Tuning a helical minibinder against SdhE

The starting design was an 88-residue minibinder that laid two helices against the FAD assembly factor SdhE from Gammaproteobacteria. Nothing was tested at the bench: every structure and every effect on binding here is a model's prediction.

Target sequence: MITAARLARLKWRARRGARELDSLLLTFVEEQWQNLDDVALGALERLLEEQDPVLLDWFLQRQLPADAAIRQLIDQILKYTCRRRQGVAGVGR

Starting binder: DEDAREALEYADEFVREVREGLRYLLRHGNRREIERFLEDQYEAFEELKALLDRLRESDPDAAEELDEFEDDFAEIEALFEELERRLQ

Modelled complex:
């Protein structure tokens, strides 16, 4: 149920200007937005409101967010990024 | 209707944040900060303009409200151009 405007804003917010965060966040939004339910979309919007140092601490697993939906989303992003870097599509398994 | 309302909110947010960022960089930005901001924001700006153009065509009732951003977008375009000149 994502609108074009909501998706465009997500992409805008995901552009952090830091190579590490863009490879995690912008790529995930561009390639996986269709696989997000409403809970995950809301969590993504809240996650994207955070400052870059906080986000880096979360993705480097130095800190955990209190929000369970954001923790689940971070796990999803990390798993997707890992599979993408390995070239494993999961097709035919 | 819902897409138009969300687009108006996004446009307002974009204009306020990007205009403020452009003005800050004109006064205080170093070369790398300016280049990064232009790279990050110009594509998003073009995508936003394209989104509003599509909504203007598909939702004529929203067109008047969407047109209110034309002056803001012209200002933002001029600020982008000024920053680009400073990189030269």
């Amino acid at each position: 149920m994502i609108t074009a405007a909501r998706l465009a804003r997500l992409k805008w917010r995901a552009r952090r200007g830091a190579r590490e965060l863009d490879s995690l966040l912008l790529t995930f939004v561009e390639e996986q937005w269709q696989n997000l339910d409403d809970v995950a979309l809301g969590a993504l919007e809240r996650l994207l409101e955070e400052q870059d140092p906080v986000l880096l601490d979360w993705f480097l697993q130095r800190q955990l967010p209190a929000d369970a939906a954001i923790r689940q989303l971070i796990d999803q992003i990390l798993k997707y990024t890992c599979r993408r870097r390995q070239g494993v599509a999961g097709v035919g398994r | 209707d819902e897409d138009a309302r969300e687009a108006l909110e996004y446009a307002d947010e974009f204009v306020r944040e990007v205009r403020e960022g452009l003005r800050y960089l004109l006064r205080h930005g170093n070369r790398r900060e300016i280049e990064r901001f232009l790279e990050d924001q110009y594509e998003a700006f073009e995508e936003l303009k394209a989104l509003l153009d599509r909504l203007r065509e598909s939702d004529p009732d929203a067109a008047e409200e969407l047109d209110e951003f034309e002056d803001d977008f012209a200002e933002i375009e001029a600020l982008f151009e000024e920053l680009e000149r400073r990189l030269q």

The binder's first helix ran along the target from T3 to R13, while its second reached from target A4 and A5 to the loop holding R15, R16 and G17. Between them sat the target's W12, surrounded by binder Y10, E13, F14, E17, Q41 and A44. A script chose the substitutions, and each round was compared with the baseline, the best design so far.

Round 1 made R36K and E47R in the second helix, and predicted binding fell sharply. R36 had hydrogen-bonded to the backbone of target G17, while E47 had only grazed target K11. Arginine at 47 may have repelled that lysine, but the variant had no reliable pose in which to check.

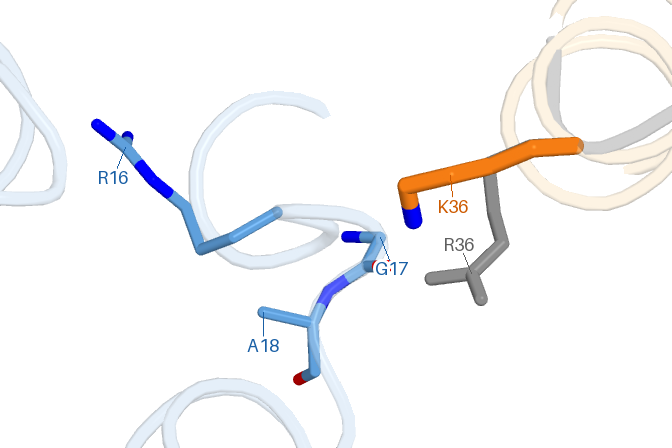
R36K near target R16, G17 and A18, overlaid on the baseline pose, with the old side chain gray, the new one orange and target residues blue. Only one of the repeated predictions is pictured each time, with dashes for its possible hydrogen bonds; the text follows the consensus of the predictions, so the two can differ.

With Y10S and Q41F in round 2, the modelled interface bound far worse. Y10 had rested against target A8, R9 and W12, and Q41 had hydrogen-bonded to W12. Serine is too short to cover that patch and phenylalanine cannot make that bond, so either could explain why the binder was no longer confidently placed.

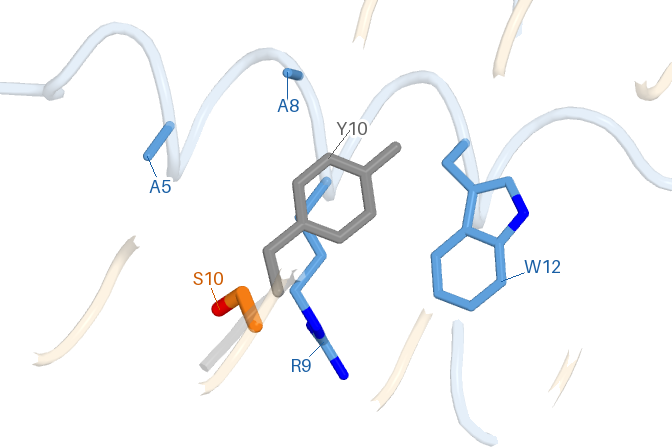
Y10S overlaid on the baseline pose, with target A5, A8, R9 and W12.

Round 3's variant, Y10M, E17R and D40Q, was predicted to associate much less readily, and its pose was uncertain. Besides replacing the Y10 ring and removing a negative charge near target D22, it reversed the charge of E17. That turned a salt-bridge partner of target R13 into a likely source of repulsion.

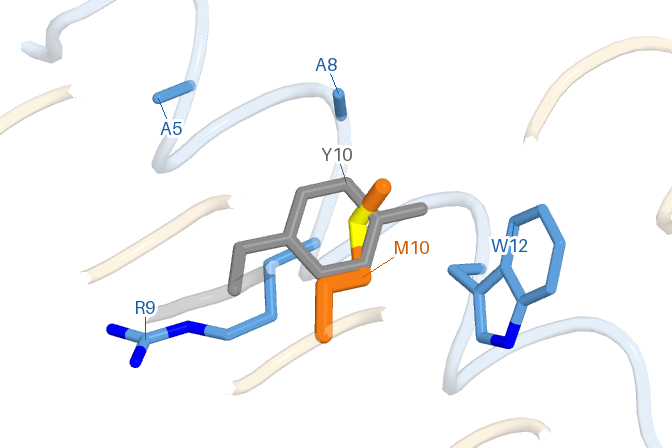
Y10M with target A5, A8, R9 and W12.

Round 4 introduced E6K, E17F and E47W, and the prediction was much looser binding. In the first helix, E6 had hydrogen-bonded to target T3 and E17 had paired with R13. Losing those acids, or adding bulk beside target K11, may have left the binder without a dependable pose.

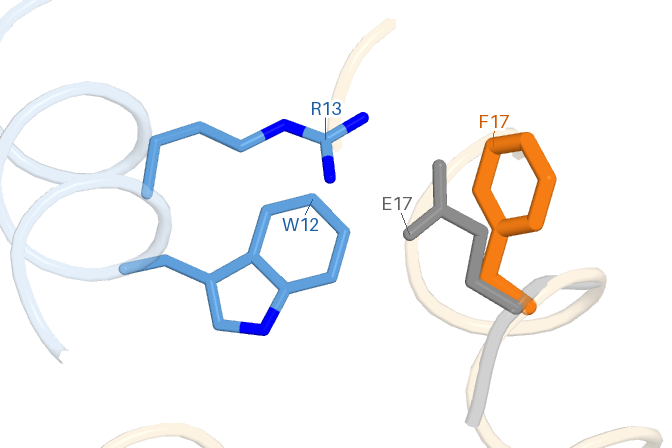
E17F overlaid on the baseline pose, with target W12 and R13.

Given Y10P, E13D and A44R, round 5 was expected to fall far short of the baseline. No trustworthy complex emerged, and all three were suspects. Proline disrupts helices, aspartate has less reach than the glutamate that bridged target R9 and R13, and arginine brought charge to where alanine had touched W12.

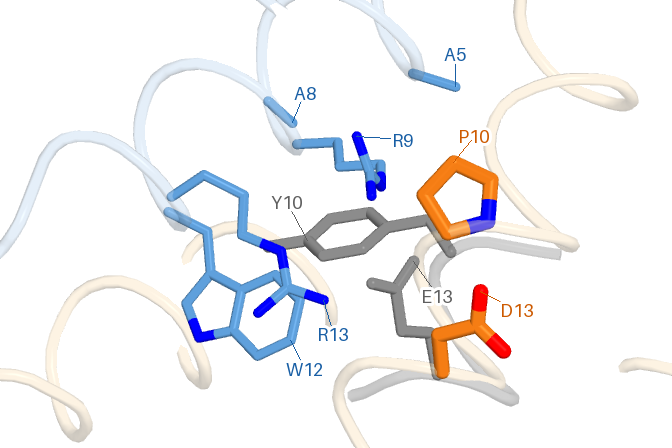
E13D and Y10P overlaid on the baseline pose, with target A5, A8, R9, W12 and R13.

In round 6, E6L and A7V greatly reduced predicted affinity and left the placement unclear. Leucine could not keep E6's hydrogen bond to target T3. A7 had only brushed target A5, but branched valine is less comfortable in a helix and may have unsettled the first one.

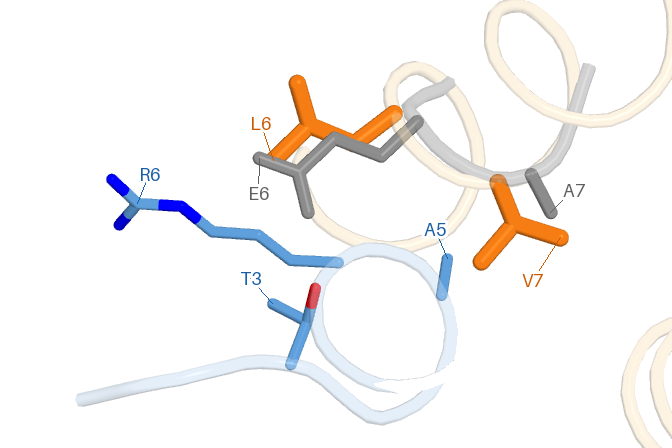
E6L and A7V overlaid on the baseline pose, with target T3, A5 and R6.

For D3E and A44T in round 7, the computed interface bound worse. Near the binder's N-terminus, E3 kept aspartate's contact with target T3 and its hydrogen bond to the A5 backbone, adding packing on A5 and a bond to the A4 backbone. T44 still touched W12. These contacts did not explain the decline.

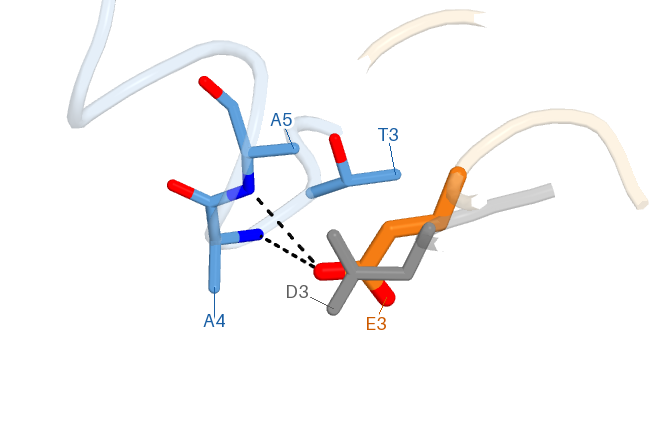
D3E with target T3, A4 and A5.

Round 8 combined E17H, R36T and A44Y, and was predicted to associate about as readily as the baseline. H17 stayed against target W12 but lost the R13 salt bridge, and T36 let go of G17. Meanwhile Y44 spread across target K11, W12 and R15, binder E9 paired with target R9, and binder E6 met target R6. Gains and losses plausibly cancelled, and the baseline stayed.

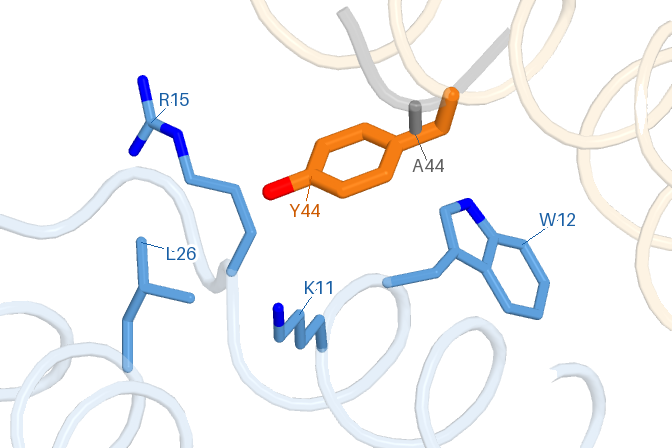
A44Y with target K11, W12, R15 and L26.

Round 9 brought A7M and E43R, and the model pointed to far looser binding, with no convincing pose. In the second helix, E43 had formed a salt bridge with target R15, so arginine there probably set like charges together. Methionine may also have crowded the space by target A5.

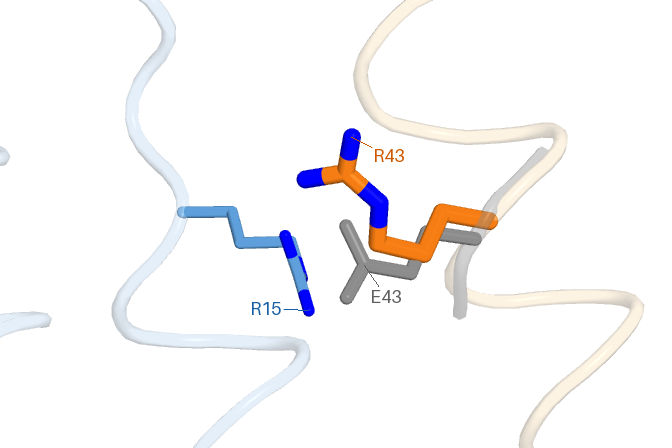
E43R overlaid on the baseline pose, with target R15.

With Y10N, F14D and R36L, round 10 was expected to trail the baseline by a wide margin. Both aromatic rings against target W12 became small polar groups, and leucine could not hydrogen-bond to G17. The pose was unreliable, perhaps because the tryptophan had lost much of its nonpolar cover.

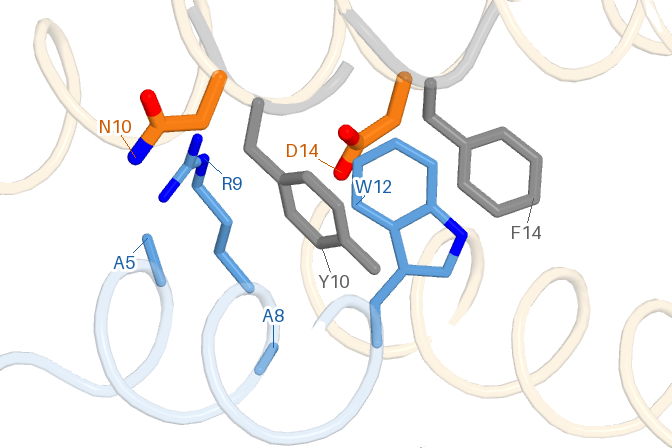
Y10N and F14D overlaid on the baseline pose, with target A5, A8, R9 and W12.

Round 11 made E39R, D40Q and A44G in the second helix, and predicted affinity rose. E39 had made no lasting contact, whereas R39 hydrogen-bonded to the backbone of target G17. Q40 shed the charge that had sat near target D22 and leaned on R16. G44 gave up W12 and only skimmed R15. Binder R36 now bonded to the R16 backbone and formed a salt bridge with target D52. A better fit to the loop seemed the likely reason, though no single substitution could be credited. All three entered the new baseline.

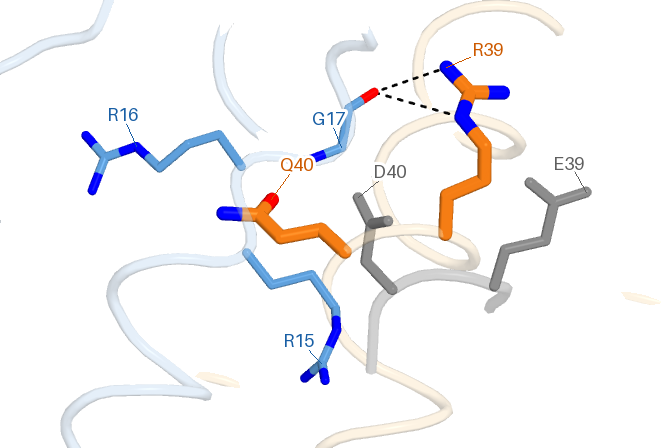
D40Q and E39R with target R15, R16 and G17.

In round 12, F14Y, V18I and Q41F gave an interface computed to bind far worse, in no definite pose. The first two enlarged first-helix residues beside target W12, which F14 had packed against and V18 had just reached. As in round 2, phenylalanine at 41 ruled out the hydrogen bond to that tryptophan.

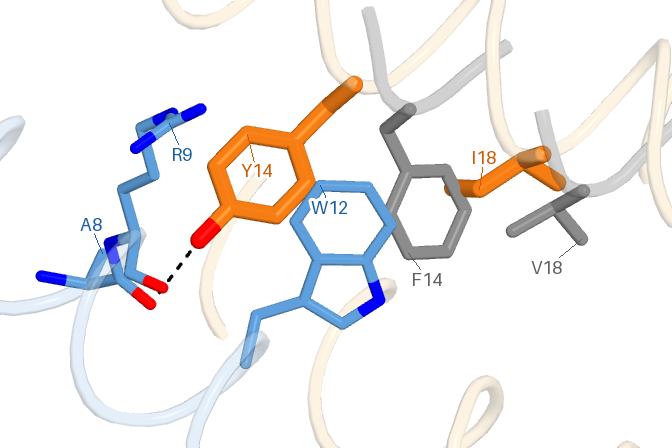
F14Y and V18I with target A8, R9 and W12.

Round 13's E2K, Q41E and E43S variant was predicted to associate much less readily and could not be placed with confidence. E2 had hardly met target T3, so the other two were likelier causes. Serine removed the salt bridge to target R15, and glutamate put a charge against W12.

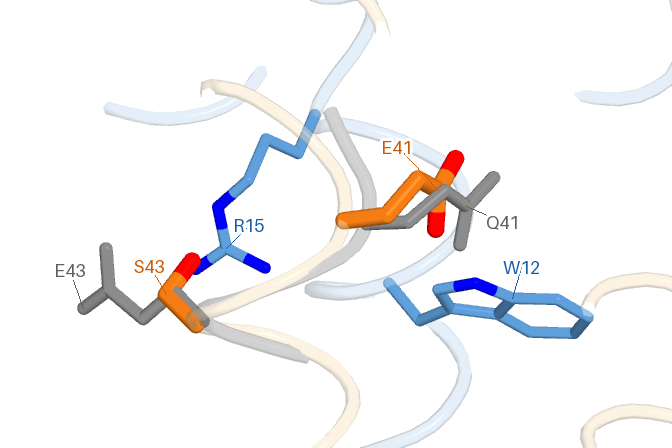
Q41E and E43S overlaid on the baseline pose, with target W12 and R15.

Round 14 introduced D3H and G44Q, and modelled binding became much looser. D3 had touched target T3 and bonded to the A5 backbone, while G44 lay near R15. Glutamine might have crowded the newly engaged loop, but without a credible pose the cause stayed open.

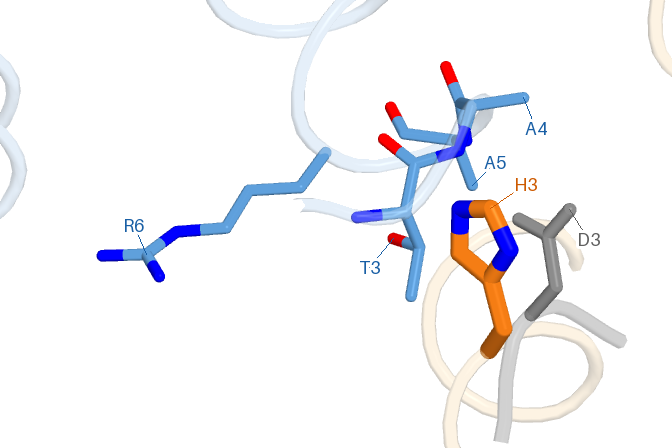
D3H overlaid on the baseline pose, with target T3, A4, A5 and R6.

Given D3M and Y10M, round 15 was expected to roughly equal the baseline. M3 traded aspartate's T3 contact and backbone hydrogen bond for packing on target A5. M10 covered target A8, R9 and W12 as tyrosine had, although binder E17 slipped off W12. Position 10 apparently did not need a ring, which suggested that round 3's trouble lay elsewhere. Neither substitution was kept.

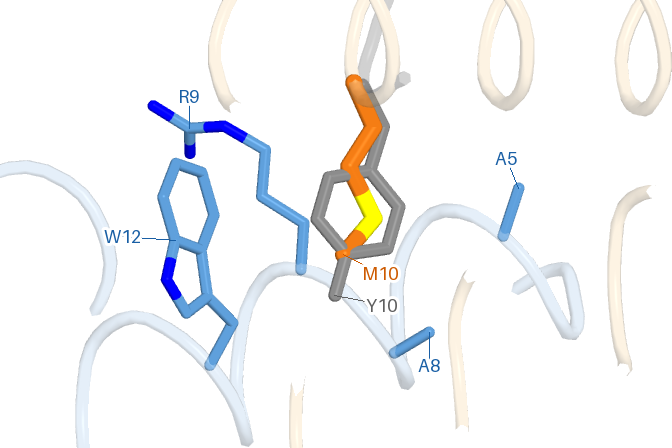
Y10M with target A5, A8, R9 and W12.

In round 16, E6S and Y10L reduced predicted affinity. L10 still lay on target A8, R9 and W12, but the short S6 lost the hydrogen bond to T3 and only grazed A5 and R9. That lost bond was the more visible explanation, though leucine could not be cleared.

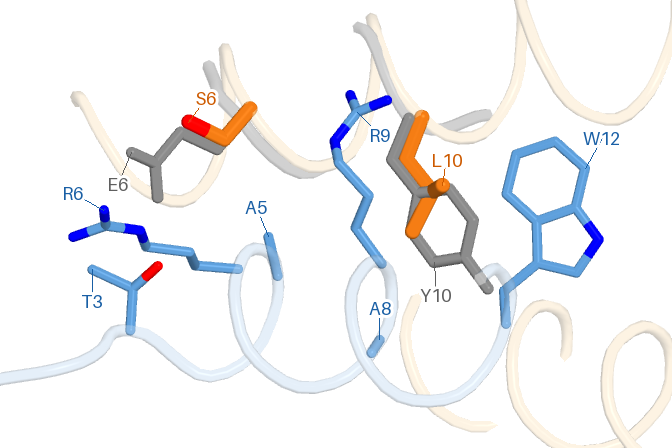
Y10L and E6S with target T3, A5, R6, A8, R9 and W12.

For D3M and Q41H in round 17, the modelled interface bound better. M3 exchanged aspartate's contacts for packing on target A4 and A5, a natural setting for a nonpolar chain. H41 kept glutamine's hydrogen bond to W12 and also packed against it, while binder E13 gained packing on target R13. Since D3M had appeared in a neutral round, histidine was the likelier contributor, but it was never tested alone. Both joined the baseline.

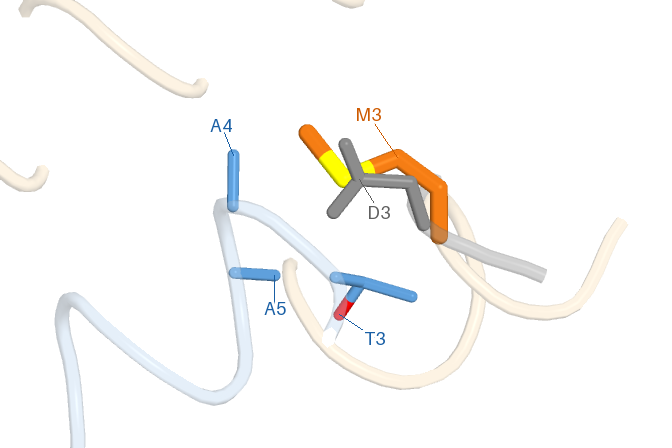
D3M with target T3, A4 and A5.

Round 18's E6D and Y10M variant was predicted to associate about as readily as the baseline. D6 preserved the hydrogen bond to target T3, and M10 again covered tyrosine's patch while binder E17 lost its packing on W12. Binder E2 settled against T3 and binder E47 paired with target K11, but with no net gain the baseline stood.

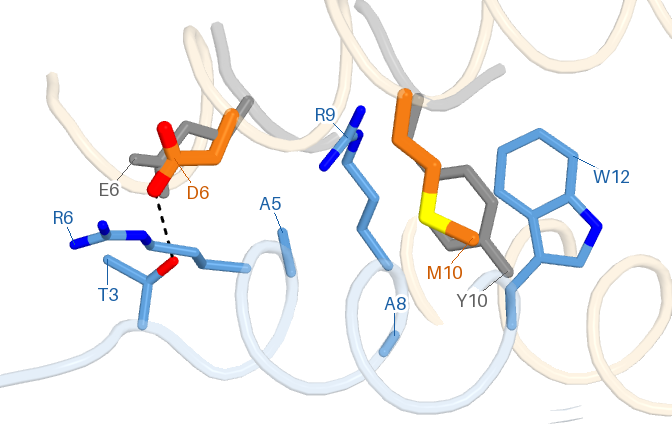
Y10M and E6D with target T3, A5, R6, A8, R9 and W12.

The best design overall came from round 17 and carried D3M, E39R, D40Q, Q41H and A44G. It had a confidently modelled interface and was predicted to bind better than the start.

Final binder: DEMAREALEYADEFVREVREGLRYLLRHGNRREIERFLRQHYEGFEELKALLDRLRESDPDAAEELDEFEDDFAEIEALFEELERRLQ

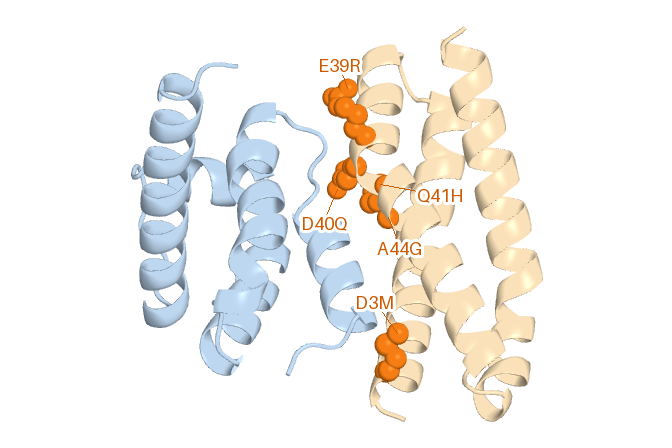
The whole final complex, with the target pale blue, the binder pale orange and the side chains that differ from the start as orange spheres.

Because substitutions always came in groups, the lessons are inferences. The predictions favor enclosing target W12 with a large, mostly nonpolar residue at binder position 10, such as tyrosine or methionine, phenylalanine at 14, and a hydrogen-bonding residue at 41, where histidine adds packing. They favor glutamates at binder positions 13, 17 and 43 to meet target R9, R13 and R15, although the bridge from 17 could be spared when other contacts appeared.

At one end of the site, the predictions favor an acid at binder position 6 to bond with target T3, with M3 and L51 covering target A4 and A5. At the other, they favor arginines at 36 and 39 for the loop backbone and a neutral glutamine at 40. Glycine accompanied these at 44, but tyrosine was tolerated there earlier, so size alone gave no rule. The predictions argue against positive charges facing the target's arginines, small polar residues at 10 and 14, proline within the helix, and phenylalanine or glutamate at 41.